# Design review: a nanobody against a plant NAD-binding domain protein

The target was the 3-hydroxyisobutyrate dehydrogenase-like NAD-binding domain-containing protein from Mesangiospermae.

Target sequence: IISSAFRGHKSVDCNNASVTFFFCCSMMNAFSEGLCLADKSGLSPQTLLDVLDLGAIANPMFKMKGPSMLQGSYNPAFPLKHQQKDMRLALSLGDENAVSMPVAAASNEAFKKARSLGLGDLDFSVVHEVLKGTGGSG

Starting nanobody (VHH), numbered sequentially along the chain: QVQLVEYGGGSVQAGGYLRLSCVASGSISSIVYEGWYRQAPGKERELVASIFSKGDTDYADSVKGRFTISRDNAKNTVYLQMNSLKPEDTAVYYCAAIINGEGAGRYWGQGTQVTVSS

A model of the two together, with the target as the first chain:
Amino acid sequence: IISSAFRGHKSVDCNNASVTFFFCCSMMNAFSEGLCLADKSGLSPQTLLDVLDLGAIANPMFKMKGPSMLQGSYNPAFPLKHQQKDMRLALSLGDENAVSMPVAAASNEAFKKARSLGLGDLDFSVVHEVLKGTGGSG
Amino acid sequence: QVQLVEYGGGSVQAGGYLRLSCVASGSISSIVYEGWYRQAPGKERELVASIFSKGDTDYADSVKGRFTISRDNAKNTVYLQMNSLKPEDTAVYYCAAIINGEGAGRYWGQGTQVTVSS
């Protein structure tokens, strides 16, 4: 299970955790965009979850988090504020090593926005609320 | 468990006003977001106004200057003051909240009808 493998016990050292959580955060951002796009374009978000689970990019995080996100449940298995911190550390590591990370940078903006709105203590999947415009387009 | 109940809906003539309230009850640790949404027949539900616990507010362009969202933290109640009502404001109005802590997530009320006659 992805959340147990990644964060359940905090056994991963700082650099490994940052690189691992970089993937989780970037994937969650893209996943959230996909759910929003499906909803607005007439594909049910549940259908998207089913298709993803049958395809080449099926993974435990989408399978575990997707249903909760559709129900609006954001119990913090992995608090967003900690994920945003890990993303910041990963981007800093990219700076140090001259690794260009535009997907991570864009994703981190959504996570920073979520924190600024007070969502940092909820599960990191709550970034979905930012992407669907819960705070308006403003 | 958390429950949201809307009050204050009804019928009013164009140019009139209404005040909606949404009372949150149950096991509430903290509310980080509250919003008012509306859905007219045959249309998608849309955000009308929102307020975050940190004070940020936002409004749909169609209601800016006419509607005001506010919160009474002591009563766990959010209000929507609707002035200068127009027939296009006719819809079912829903409140929503995002709750932190036990049962963290988004919750919806059952909705209240607002009808504006020309």

All structures and binding outcomes here were computed rather than measured.

## 1. D to S at position 58

Predicted binding moved sharply downward from the starting design after D to S at position 58. In the binder's CDR2, D58 had rested against target G136 and hydrogen-bonded to the backbone of G138. With serine, the binder could not be placed reliably, perhaps because the shorter side chain no longer reached that backbone. The starting sequence remained the working design.

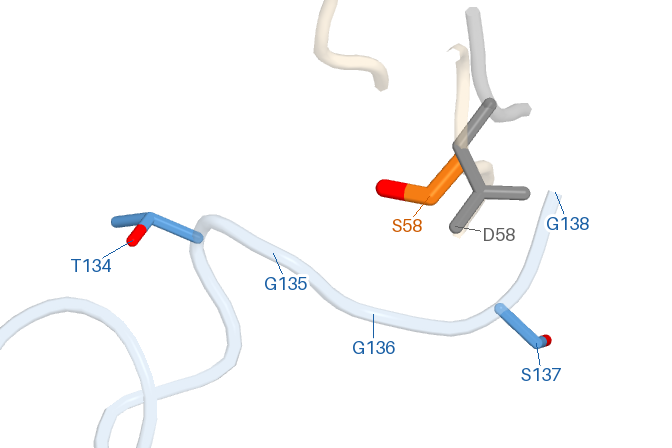
D to S at position 58, with the old side chain gray, the new one orange and target residues T134 to G138 blue. Here and below, any dashes link polar atoms that lie close in one sampled model; a bond that most other predictions lack is treated as absent in the text.

## 2. S to V at position 50

S to V at position 50 left the binder's modelled hold on the target far looser. S50, in CDR2, had only grazed target T134 and G135, and the valine candidate had no dependable bound structure. A branched, nonpolar side chain may have fitted poorly so near the target backbone. S50 stayed.

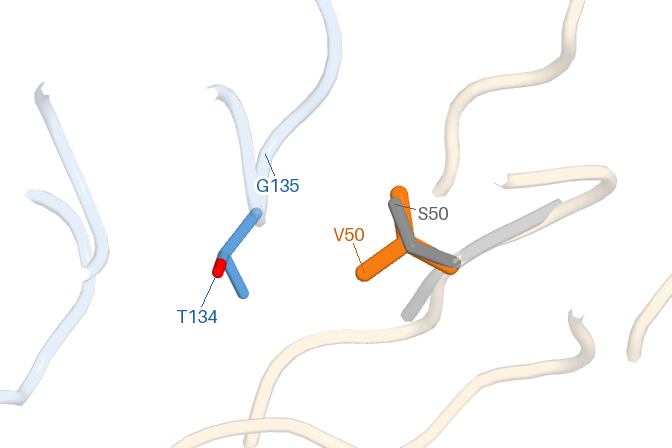
S to V at position 50, overlaid on the earlier design's pose beside target T134 and G135.

## 3. F to Y at position 52

F to Y at position 52 was likely a wash for predicted binding. F52, in CDR2, had lain against target L117, L119, T134 and G135, of which tyrosine kept only the leucines. Binder V32 gained contact with target L119 while binder I98 lost it, and the hydrogen bonds from binder Y33 and R106 to target T134 disappeared. The added hydroxyl seemed to offer no net benefit and was not adopted.

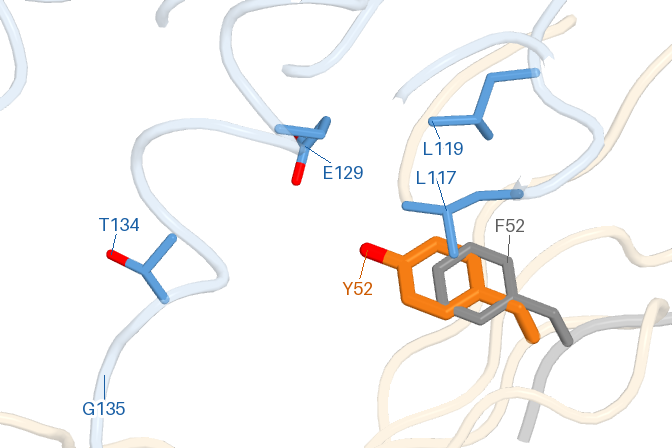
F to Y at position 52, with target L117, L119, E129, T134 and G135.

## 4. F to W at position 52

F to W at position 52 was modelled next, and it appeared to enhance binding. Like tyrosine, tryptophan sat against target L117 and L119, and binder I98 lost its contact with L119. This time binder V32 reached both G118 and L119, and the hydrogen bonds to target T134 survived. The larger ring plausibly covered the nonpolar leucines better without disturbing nearby polar contacts. This candidate became the working design.

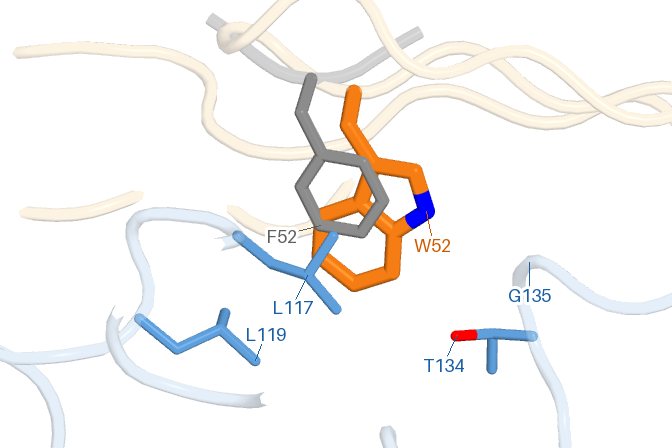
F to W at position 52, with target L117, L119, T134 and G135.

## 5. Y to N at position 59 and G to I at position 103

For Y to N at position 59 with G to I at position 103, the predicted direction of binding was steeply downward. Y59, in CDR2, had made no persistent target contact, while the backbone of G103, in CDR3, had hydrogen-bonded to target N75. No reliable complex emerged. Isoleucine may have distorted the loop, but the effects of the substitutions could not be separated, and both were dropped.

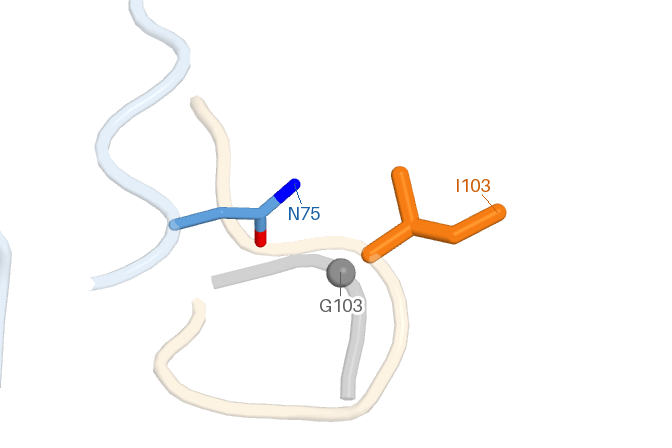
G to I at position 103, beside target N75.

## 6. S to A at position 50

The bottom line on S to A at position 50 was poorer predicted binding. Serine's light touch on target T134 and G135 gave way to no lasting contact. Since both alanine and the bulkier valine fared worse than serine, the hydroxyl probably mattered more than its faint contacts suggested. The working design kept S50.

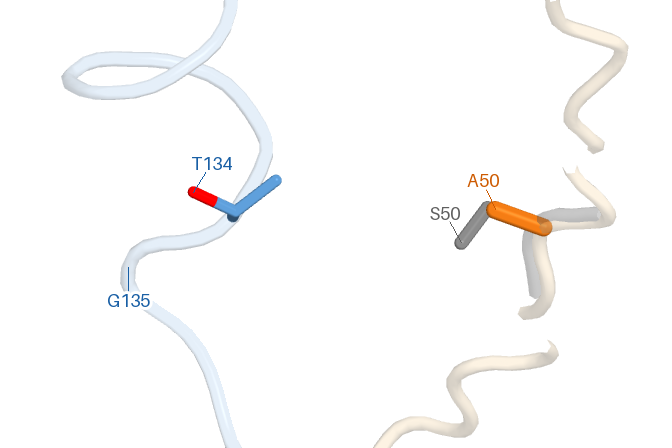
S to A at position 50, near target T134 and G135.

## 7. G to L at position 105

Per the model, binding fell far below that of the working design after G to L at position 105. G105, in CDR3, had brushed target G72, S73, Y74 and L122, and its neighbours A104 and R106 had formed backbone hydrogen bonds with target Y74 and G72. The leucine candidate had no trustworthy placement and was set aside. Such a close approach of backbones may have required glycine's small size or conformational freedom.

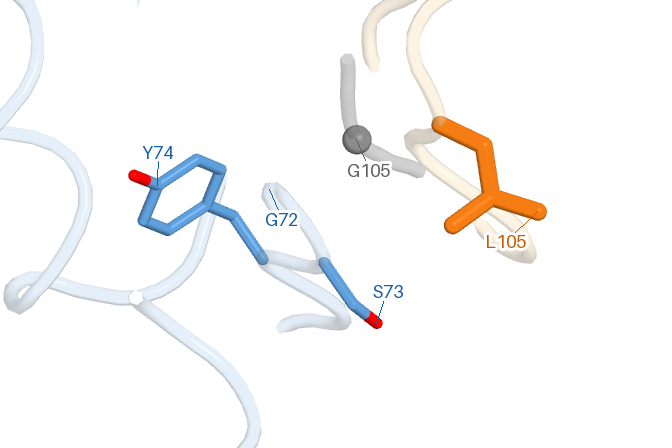
G to L at position 105, with target G72, S73 and Y74.

## 8. D to L at position 58

D to L at position 58 left the predicted grip on the target much looser. In the working design, D58 had leaned on target G135, whereas with leucine the binding arrangement became uncertain. A bulky hydrocarbon was perhaps a poor partner for this glycine-rich stretch, which offered mostly polar backbone. The substitution was not kept.

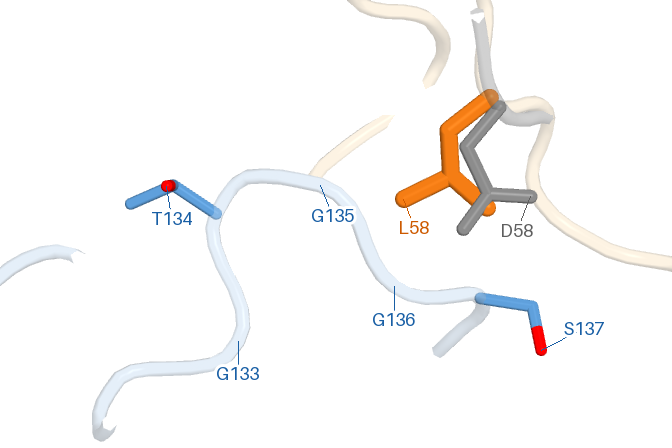
D to L at position 58, overlaid on the earlier design's pose beside target G133 to S137.

## 9. G to T at position 101

G to T at position 101 was likely a setback for computed binding. At this CDR3 position, glycine and threonine both just skimmed target N75, and binder D56 even gained contact with target L117. The contacts did not explain the decline, though threonine could have restricted the loop's shape. G101 was retained.

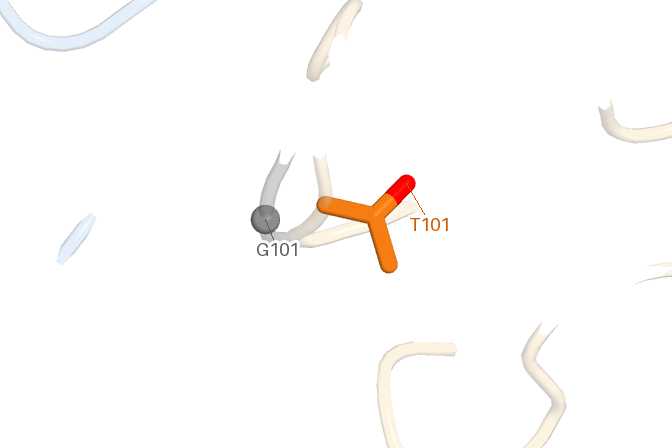
G to T at position 101, with no target residue close enough to be drawn.

## 10. N to Y at position 100

When N to Y at position 100 was modelled, it appeared to impair binding severely. N100, in CDR3, had nestled against target L122, and the tyrosine candidate yielded no convincing complex. Although aromatic rings often pair well with leucine, this one may have been too large for the site. The working design was unchanged.

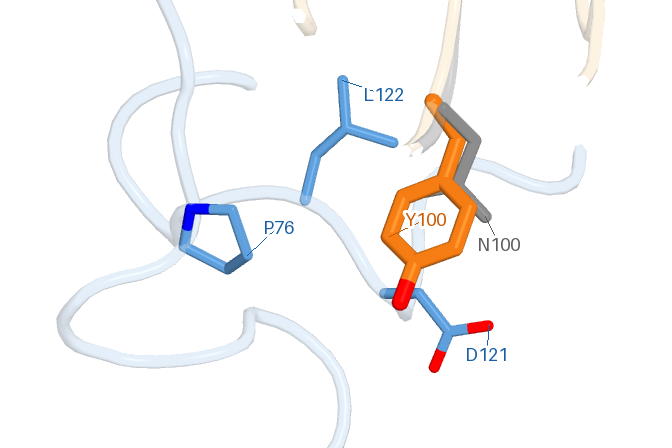
N to Y at position 100, with target P76, D121 and L122.

## 11. Y to T at position 33

With Y to T at position 33, the direction of computed binding was strongly downward. Y33, in CDR1, had pressed against target T134 and hydrogen-bonded to its backbone. The candidate could not be positioned with confidence and was discarded. Threonine also carried a hydroxyl, but presumably lacked the reach and ring surface to replace tyrosine.

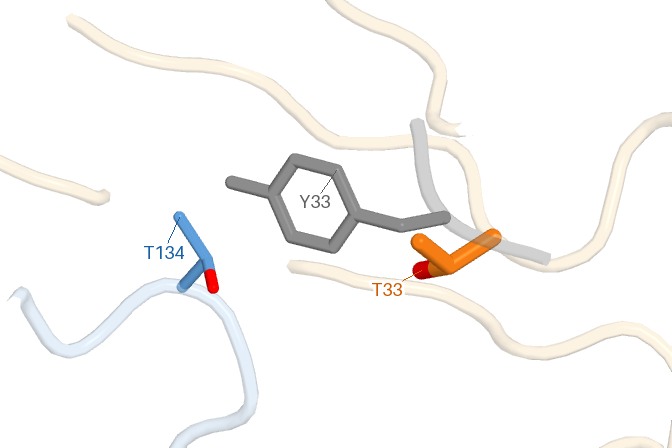
Y to T at position 33, beside target T134.

## 12. Y to W at position 33 and G to L at position 105

The verdict on Y to W at position 33 with G to L at position 105 was much poorer predicted binding. The pair removed the hydroxyl of Y33, near target T134, and added bulk beside target G72 to Y74. No credible bound structure resulted, and neither substitution was kept. Because leucine at 105 had done badly alone, the result said little about tryptophan at 33.

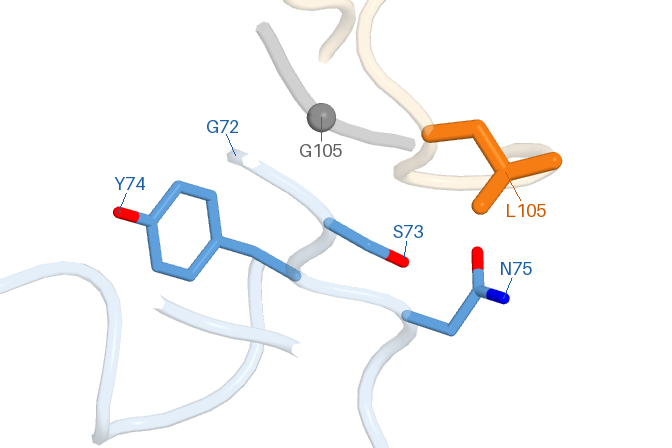
G to L at position 105, with target G72 to N75.

## 13. D to S at position 58 and Y to W at position 59

Modelled binding moved upward from the working design after D to S at position 58 with Y to W at position 59. Where D58 had rested on target G135, S58 only brushed G135 and G136, and W59 made no steadier contact than tyrosine had. The gains lay elsewhere in the binder: Y33 and framework residue L47 met target G135, and D56 met target L117.

This suggested a subtle reseating of the binder. Serine at 58 had fared very badly in candidate 1, but that design had neither W52 nor W59, and W59 was never tested alone, so neither new substitution could take the credit. Both joined W52 in the working design.

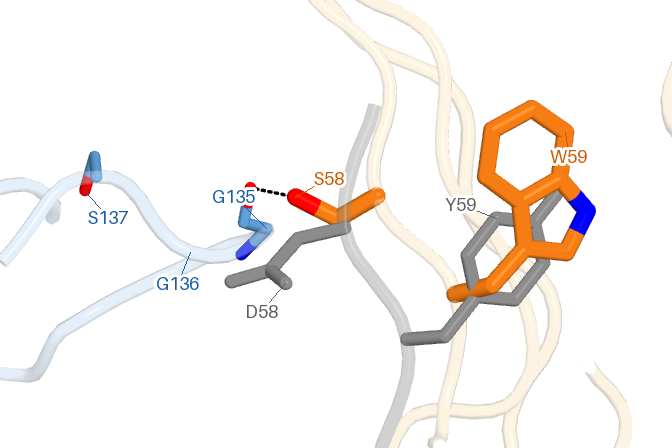
D to S at position 58 and Y to W at position 59, with target G135, G136 and S137.

## 14. D to S at position 56

D to S at position 56 left the binder's expected hold far looser. D56, in CDR2, had lain against target L117, and with serine no arrangement could be trusted. The shorter side chain may have lost that contact, or the carboxylate may have helped to shape CDR2. D56 stayed.

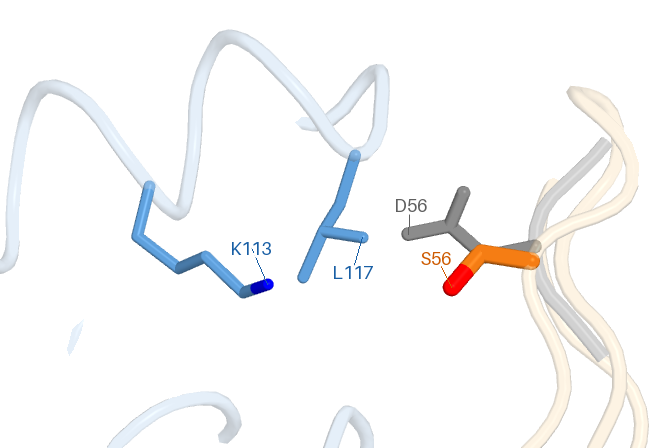
D to S at position 56, with target K113 and L117.

## 15. I to L at position 99 and G to S at position 105

I to L at position 99 with G to S at position 105 was likely a major setback for predicted binding. Both CDR3 residues had lightly touched target L122, and G105 had also skirted G72 to Y74. The candidate's placement was unreliable. Even serine may have been too much at 105, though altered branching at 99 could also have been responsible. Neither was carried forward.

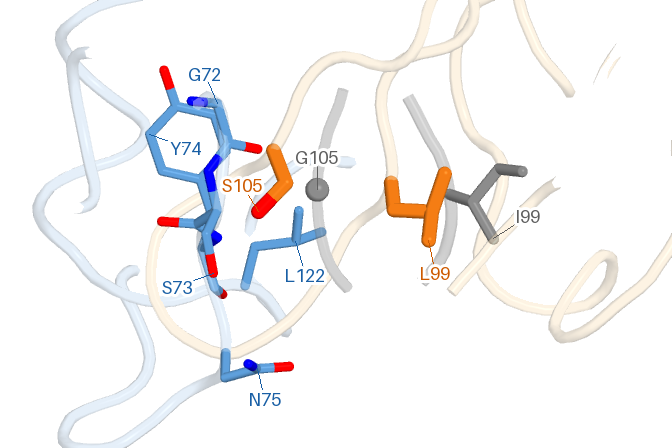
I to L at position 99 and G to S at position 105, overlaid on the earlier design's pose with target G72 to N75 and L122.

## 16. G to L at position 105

G to L at position 105, now modelled alongside S58 and W59, appeared to impair binding greatly. As in candidate 7, glycine's glancing contacts with target G72 to Y74 and L122 gave way to an uncertain complex. The CDR2 substitutions apparently did nothing to accommodate leucine here, and G105 remained.

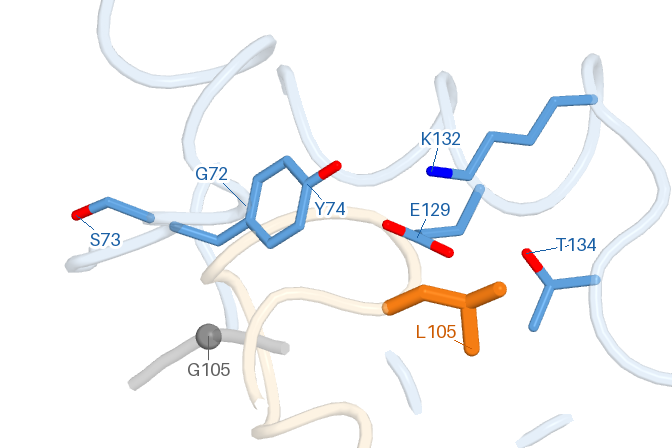
G to L at position 105, overlaid on the earlier design's pose with target G72 to Y74, E129, K132 and T134.

## The resulting design

Candidate 13 was the best overall, carrying F to W at position 52, D to S at position 58 and Y to W at position 59. Its predicted binding was far better than that of the starting design, and its interface was modelled with confidence.

Final sequence: QVQLVEYGGGSVQAGGYLRLSCVASGSISSIVYEGWYRQAPGKERELVASIWSKGDTSWADSVKGRFTISRDNAKNTVYLQMNSLKPEDTAVYYCAAIINGEGAGRYWGQGTQVTVSS

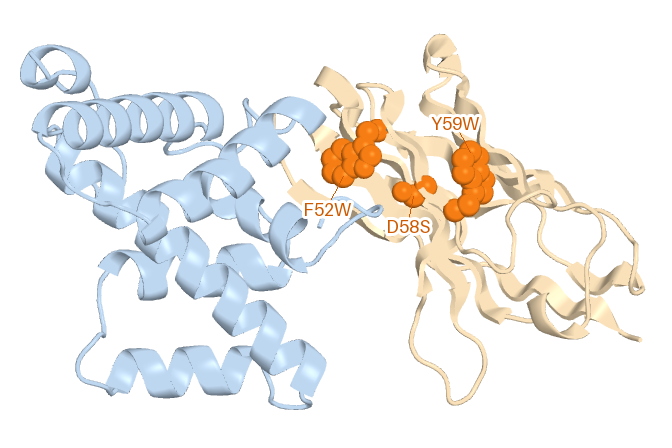
The whole final complex, with the target pale blue, the binder pale orange and the side chains that differ from the start as orange spheres.

## What the predictions favored

At target L117 and L119, the predictions favored a large aromatic side chain at binder position 52, with tryptophan ahead of phenylalanine and tyrosine. Binder V32, K54, D56 and I98 shared this patch. Near target T134 and G135, the preference was for the long aromatic Y33 and the small polar S50, with binder L47 alongside. S58 was favored only in the design that also had W52 and W59.

CDR3 engaged largely through its backbone, with G103, A104 and R106 hydrogen-bonding to the target loop from G72 to N75. Binder N100 and A104 covered target L122. R106 also formed a salt bridge with target E129 and a hydrogen bond to T134, despite the like charge of nearby K132.

The predictions argued against added bulk in CDR3, most clearly at positions 100, 101 and 105, and less certainly at 103. They also disfavored alanine or valine at 50, leucine at 58, and the shorter side chains tried at 33 and 56. Faint contact was no sign that a position was free to change: the small residues S50, G101 and G105 hardly met the target, yet every candidate that replaced one was predicted to bind worse.